How does a small protein grip a surface where greasy side chains, charges and exposed backbone lie side by side? Nonpolar groups gain from being covered, while polar groups give up water and need partners in return. That is the problem this N-acetyltransferase from Mycoplasmatota poses for a nanobody.

The target sequence, possibly one domain of the enzyme, is: MTDIIKTGNMFHIDSNDKTVAKITYFFEKDDVIVIDHTIVSPELRGQSIAKKLLNTVVEFARENNFKIIPVCSYAVAKLENNDEYSDILYQN

The starting nanobody is: EVQLQASGGGLVQAGGSLRLSCAASRSLLGAPYMGWYRQAPGKQRELVASILKRGRSYYPDSVKGRFAISRDNAENTVYLQMNSLKPEDTAVYYCNTFDVDSGDFWGQGTQVTVSS

Computed backbone of the complex, before any changes:
Amino acid sequence: MTDIIKTGNMFHIDSNDKTVAKITYFFEKDDVIVIDHTIVSPELRGQSIAKKLLNTVVEFARENNFKIIPVCSYAVAKLENNDEYSDILYQN
Amino acid sequence: EVQLQASGGGLVQAGGSLRLSCAASRSLLGAPYMGWYRQAPGKQRELVASILKRGRSYYPDSVKGRFAISRDNAENTVYLQMNSLKPEDTAVYYCNTFDVDSGDFWGQGTQVTVSS
């Protein structure tokens, strides 16, 4: 089982004391987060890890009433123009 | 082989302008994301501009209206035009490219110093 851990503004998966997958964010406003990186190591490919990380950030945003600005290419591709996420996408 | 080459930093008075550039090697051609980050002493590294392959850009509020990012996909180069510079913009500036499946690449930093 692959455990996703939160350290600061990063959700990540570690293996042998190394981070092997991560999604990072930072606050633009008190209730608006910006997803700027999503990275998955080659050994984890084929396991939908980037999707699991993104879903974790989305749930985190919903639980805290945060809105999301997707900036990294993966987050943009998955979240924008998708009615499933209209509740948490930041409207400028 | 150097994969990312950042240049254009220097010393400038407040209100001035600088243009940074970062050329990525051909092995990084077509990168879906290119970004500029900065880090001042004792602070966390922060994003100041990003641009996607198709030209979509993002700026945090702290630099919006003052900084402009652009990319030349044919030359695999990203630029950061910094206008109306403030002492608070003093930092080492880093260029970055990544792809979710291919990895994360950072250039060596270029120092920008804005004097009052």

All structures and effects on binding here are computed, not measured. Numbering runs sequentially along each chain, without an antibody scheme. Every swap is in the binder, and each mutant is compared with the parent sequence, the best design so far.

What is the predicted net effect on binding of P32D+F98K+V100Y? A net loss. In the parent, CDR3's F98 rests against target H37, I39 and C72, while V100 touches target T38 and forms a backbone hydrogen bond with V40. The mutant docks differently, with K98 at target V71, Y100 at Y74 and A77, and CDR1's D32 only grazing the surface. A charge may suit the ring's old site poorly, but three swaps share the blame.

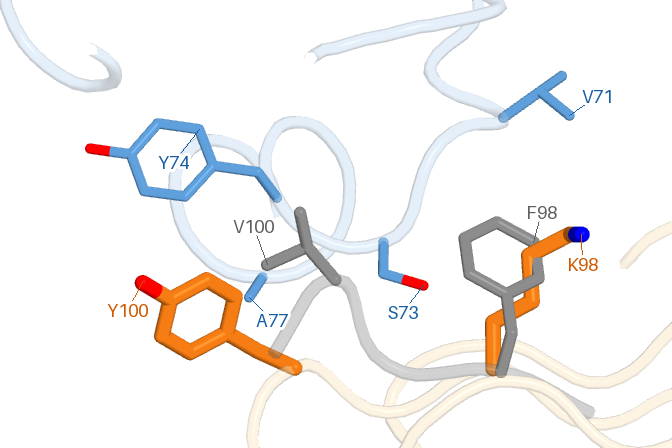
F98K+V100Y near target V71, Y74 and A77, with the old binder laid onto the new pose, old side chains gray, new ones orange and target residues blue. Dashes in these pictures mark polar contacts in a single prediction; the text goes by what most predictions agree on, which may be fewer bonds.

True or false: F98Y would cost the binder some binding? True, binding is predicted to fall. The ring keeps its three target neighbors, the hydroxyl bonds to the backbone of target D36, and binder D104 gains a salt bridge with target K22. These contacts do not explain the loss.

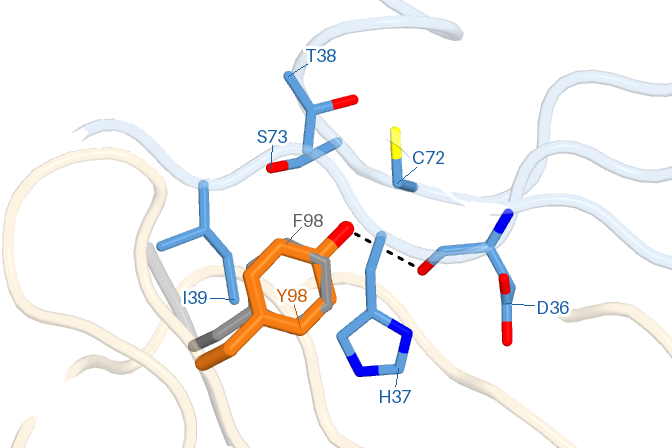
F98Y beside target D36, H37, I39 and C72.

Would P32I+S50G+D99N be a step backward? Yes, predicted binding worsens greatly. The original residues, one in each CDR, only brush target S73, V71 and I39, respectively, yet the mutant has no reliable docking. Replacing proline or introducing glycine can loosen a loop, so the damage may lie in the binder's own shape.

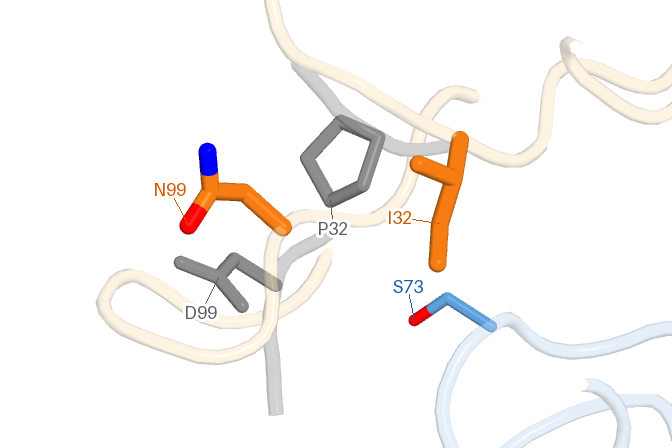
P32I+D99N, with target S73.

What does Y33W+R56K+D104L do to predicted binding? It brings a large net loss, with no dependable placement. In the parent, CDR1's Y33 covers target V71 and C72, CDR2's R56 lies on V76 and pairs with E80, and CDR3's D104 leans on I39. A bulkier ring, a different cation and a lost acid arrive together, so their effects cannot be separated.

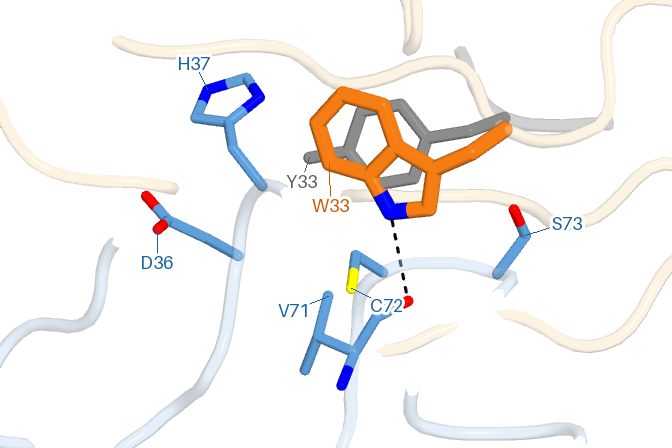
Y33W near target H37, V71 and C72.

True or false: F98Y+V100Y would give up some binding? False; predicted binding is about the same. Y100 keeps the backbone bond to target V40 and now lies against that residue too. Binder P60, D101 and D104 gain contacts with target E28, P42 and K22, while binder Y33 leaves V71 and C72. Since F98Y alone loses ground, V100Y seems to compensate, but the parent stays.

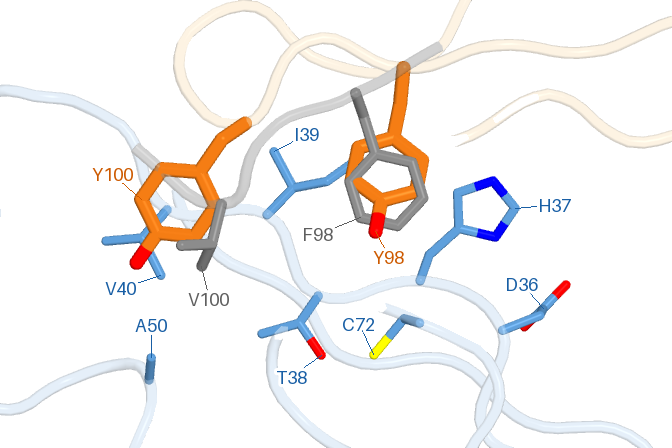
F98Y+V100Y near target H37, I39 and V40.

Would Y58H+F98Y set the binder back? Yes, predicted binding worsens, and the docking becomes uncertain. CDR2's Y58 normally covers target V34, I69 and V71 and hydrogen-bonds to E28. A smaller, more polar histidine may struggle to do both, although F98Y is already unfavorable alone.

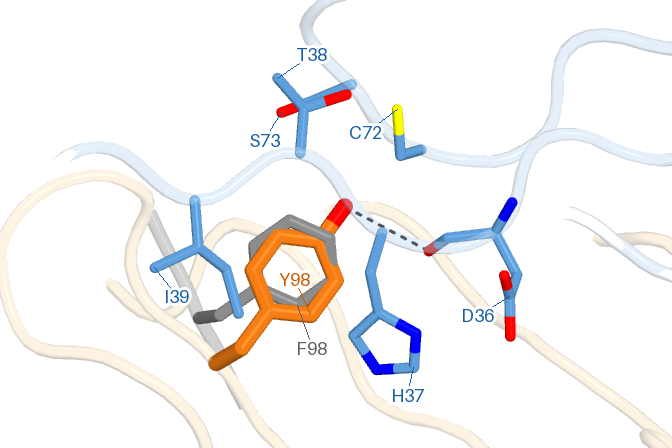
F98Y with target D36, H37, I39 and C72.

What is the expected net effect of P32A+S50T+F98I? A large loss, with no trustworthy model of the complex. P32 and S50 hardly reach the target, while F98 spreads over target H37, I39 and C72. Isoleucine stays nonpolar but has a different, branched shape; either that or the altered loops could be responsible.

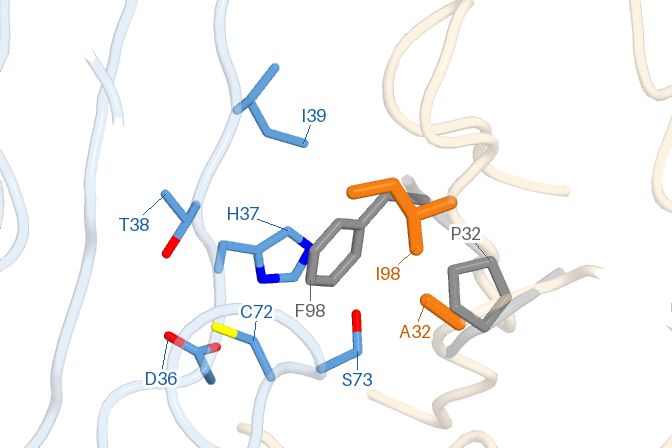
F98I+P32A laid onto the earlier design's pose, near target H37, I39 and S73.

True or false: D101E would cost some binding? False; binding is predicted to hold about level. This CDR3 position keeps its backbone hydrogen bond to target R45, and the longer side chain also rests against that arginine. The extra reach brings no evident benefit, so the swap is not kept.

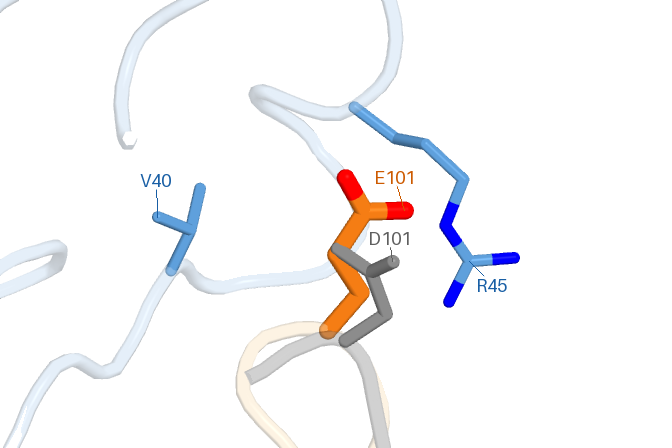
D101E beside target V40 and R45.

Would D104Y be a step backward? Yes, a large one in the prediction, leaving no credible binding arrangement. D104 sits against target I39 and, in some related models, pairs with K22. Tyrosine removes the charge and adds bulk, so this spot seems to want an acid, a small residue or both.

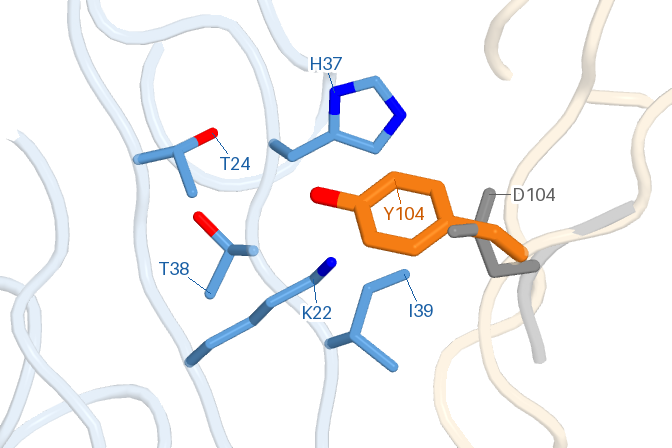
D104Y laid onto the earlier design's pose, near target K22, H37 and I39.

What net change in binding is predicted for R56K+S102D? A large loss, and the docking is unresolved. Lysine keeps the charge that R56 offers target E80 but lacks arginine's flat, multiply bonding tip. CDR3's S102 only skims target R45. Even with that cation nearby, the new acid fails to rescue the mutant and may itself do harm.

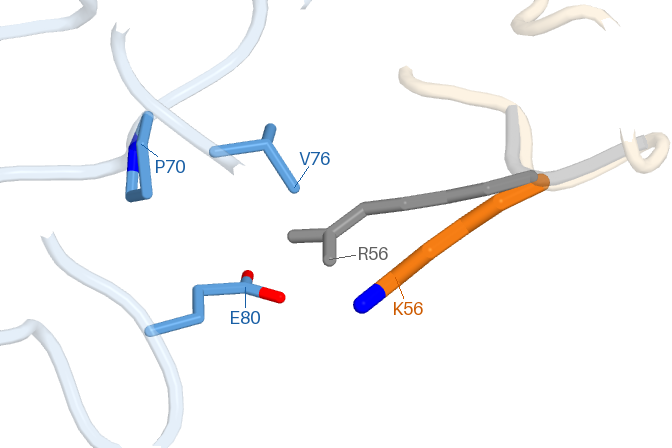
R56K laid onto the earlier design's pose, near target P70, V76 and E80.

True or false: Y33W+R56I would sacrifice binding? True, a great deal of predicted binding is lost, with no settled placement. Isoleucine cannot replace the salt bridge from R56 to target E80, and tryptophan may crowd the space Y33 fills by target V71 and C72. Neither swap is isolated here.

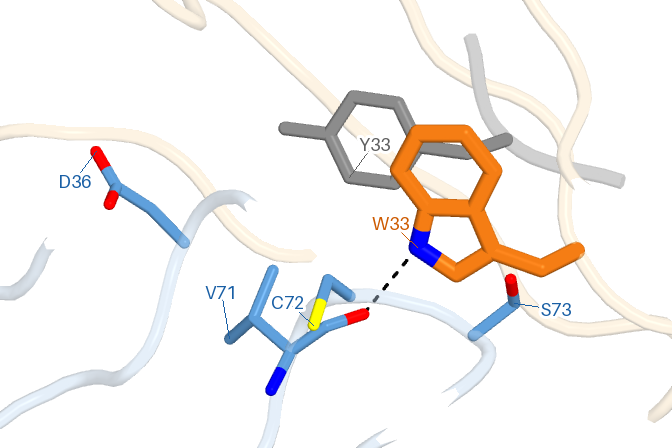
Y33W beside target D36, V71 and C72.

Would R56Y+Y58S move the design backward? Yes, predicted binding drops sharply and no docking is convincing. The swaps remove the charge facing target E80 and the ring covering target V34, I69 and V71. A tyrosine two positions away is apparently no substitute.

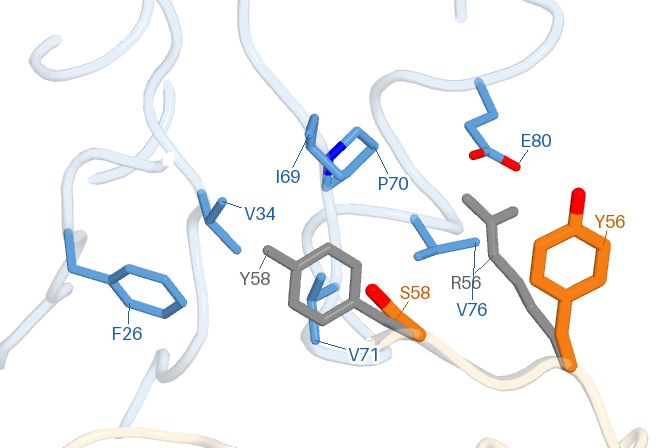
R56Y+Y58S laid onto the earlier design's pose, near target V34, I69, V71 and E80.

What is the predicted net effect of P32D+R54N+F98Y? A net gain, and this mutant becomes the parent. D32 hydrogen-bonds to target S73, which proline barely reached. CDR2's position 54 has no lasting contact before or after, and Y98 keeps target H37 and I39 but leaves C72. Binder P60 and D101 also meet target E28 and P42, while a few other contacts lapse. The new hydrogen bond is a plausible contributor, though no mutant tests it alone.

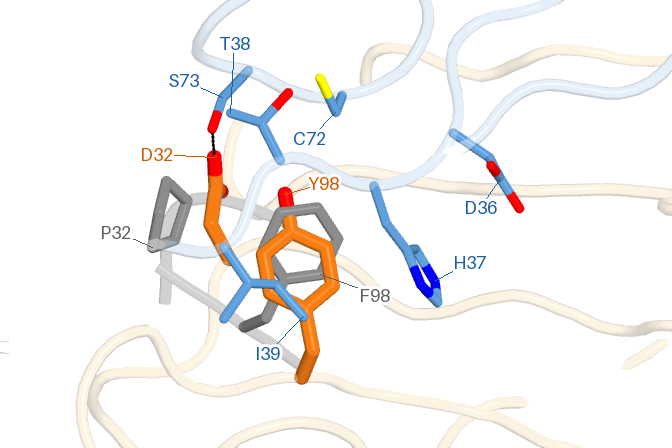
F98Y+P32D near target H37, I39 and S73.

True or false: N96Y+D101L+G103T would cost some binding? True, the predicted loss is large, with no reliable complex. In this parent, N96 hydrogen-bonds to target H37, D101 touches P42 and pairs with R45, and G103 just brushes I39. These CDR3 swaps remove two polar interactions and may crowd the loop, but the culprit is unknown.

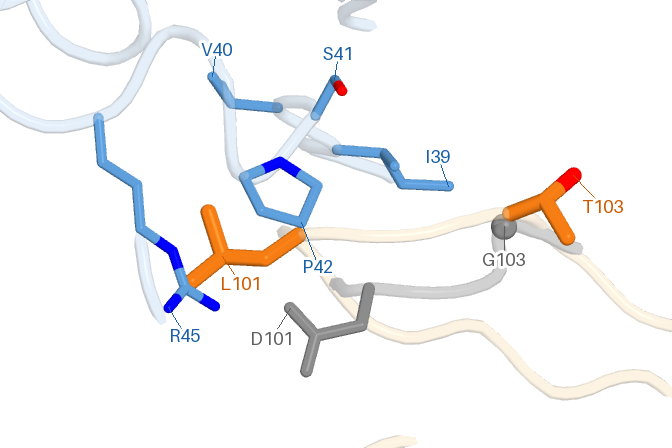
D101L+G103T laid onto the earlier design's pose, near target I39, P42 and R45.

Would R56V be a step backward? Yes, predicted binding worsens greatly. R56 now does three jobs on the target: it bonds to the P70 backbone, lies along V76 and forms a salt bridge with E80. Short, uncharged valine makes no steady contact, and binder Y33 and D101 also lose hold of target H37 and P42. This single swap suggests why every mutant lacking R56 has fared badly.

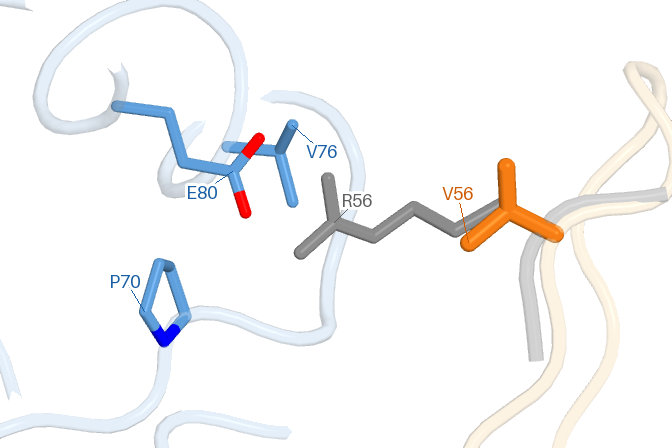
R56V near target P70, V76 and E80.

What does V100T+D101F do to predicted binding? It gives a net gain, and both swaps enter the parent. V100 had come to touch the target only lightly, whereas T100 restores the backbone bond to target V40. F101 trades a salt bridge for packing against target V40 and R45. An aromatic ring can lie well against arginine, and an exposed salt bridge is often worth little, but the credit belongs to the pair.

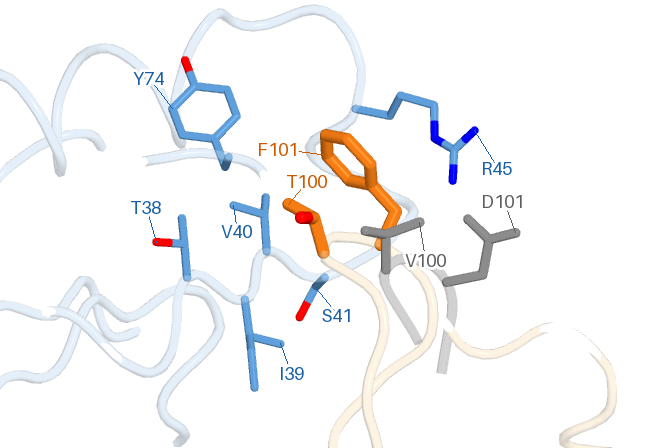
V100T+D101F near target I39, V40 and R45, with the old binder laid onto the new pose.

True or false: Y98A would cost the binder some binding? False; it is predicted to gain, and the swap is carried forward. Alanine gives up the bond to the target's D36 backbone and the contact with I39, keeping only H37. Binder Y33 and W106 now press on that histidine, while binder Y37 lets go of it. Removing the ring may let its neighbors settle better, at least in this parent.

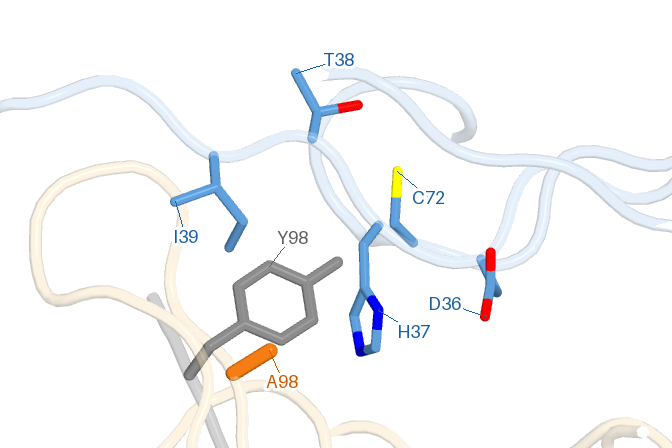
Y98A beside target D36, H37 and I39.

Would L52Y+D104R be a step backward? Yes, predicted binding falls steeply and the placement is uncertain. CDR2's L52 rests on target S73, where tyrosine needs more room. D104 now pairs with target K22, so arginine would replace attraction with repulsion. That fits the earlier D104Y result, though L52Y may contribute.

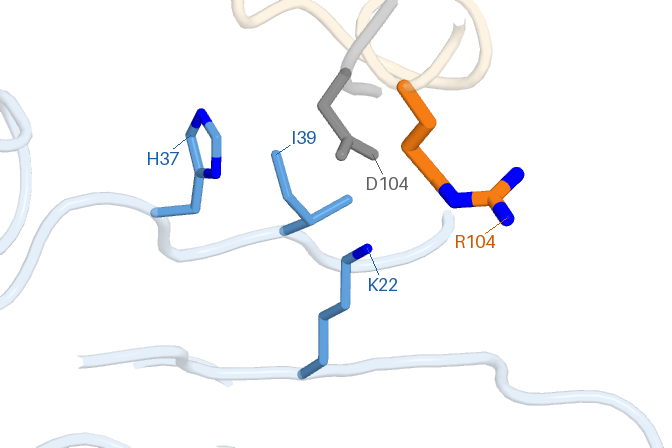
D104R laid onto the earlier design's pose, near target K22, H37 and I39.

What is the predicted net effect of Y33S+R56D+Y58L? A large loss, without a dependable docking. The swaps remove the ring on target H37 and V71, put an acid opposite target E80, and replace the tyrosine that spans target F26, V34, I69 and V71 while bonding to E28. Any of these could hurt.

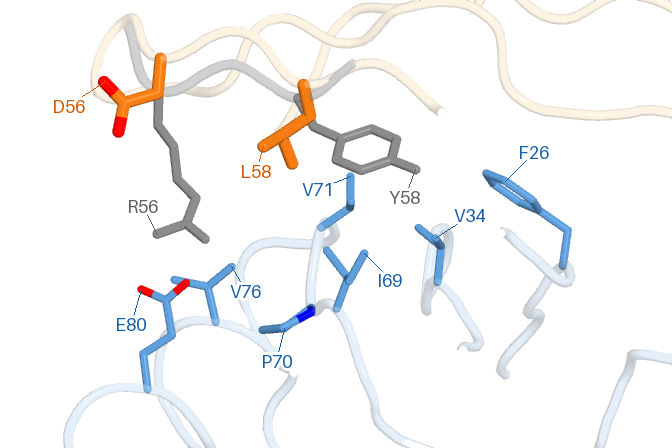
Y58L+R56D near target F26, V34, I69, V71 and E80.

The best design overall carries P32D+R54N+F98A+V100T+D101F. It is predicted to bind far better than the start, and its interface is modelled with confidence.

Its sequence is: EVQLQASGGGLVQAGGSLRLSCAASRSLLGADYMGWYRQAPGKQRELVASILKNGRSYYPDSVKGRFAISRDNAENTVYLQMNSLKPEDTAVYYCNTADTFSGDFWGQGTQVTVSS

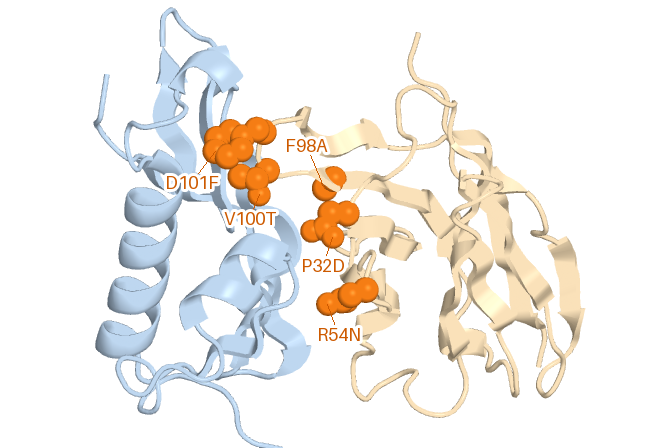
The final complex, with the target pale blue, the binder pale orange and side chains that differ from the start as orange spheres.

What, then, does this target want? The predictions most clearly favor arginine at binder position 56, reaching target P70, V76 and E80, and aspartate at 104, beside target K22 and I39. They also favor keeping tyrosines at 33 and 58 over the target's nonpolar patch and H37, although those were only changed alongside other positions. The binder's framework helps throughout the favored interface, with Y37 bonding to target D36, L47 on F26, D61 paired with K29 and W106 on H37.

At target H37, the predictions favor a hydrogen-bonding N96 and, in the final setting, a small alanine at 98. As parts of combined swaps, they favor aspartate at 32 for target S73, and threonine at 100 with phenylalanine at 101 for the V40 backbone and R45. They argue against replacing R56, putting a bulky or positive residue at 104, or stripping away the tyrosines at 33 and 58. They also caution against assuming that an added contact means better binding, or that a residue at the edge of the interface is free to change.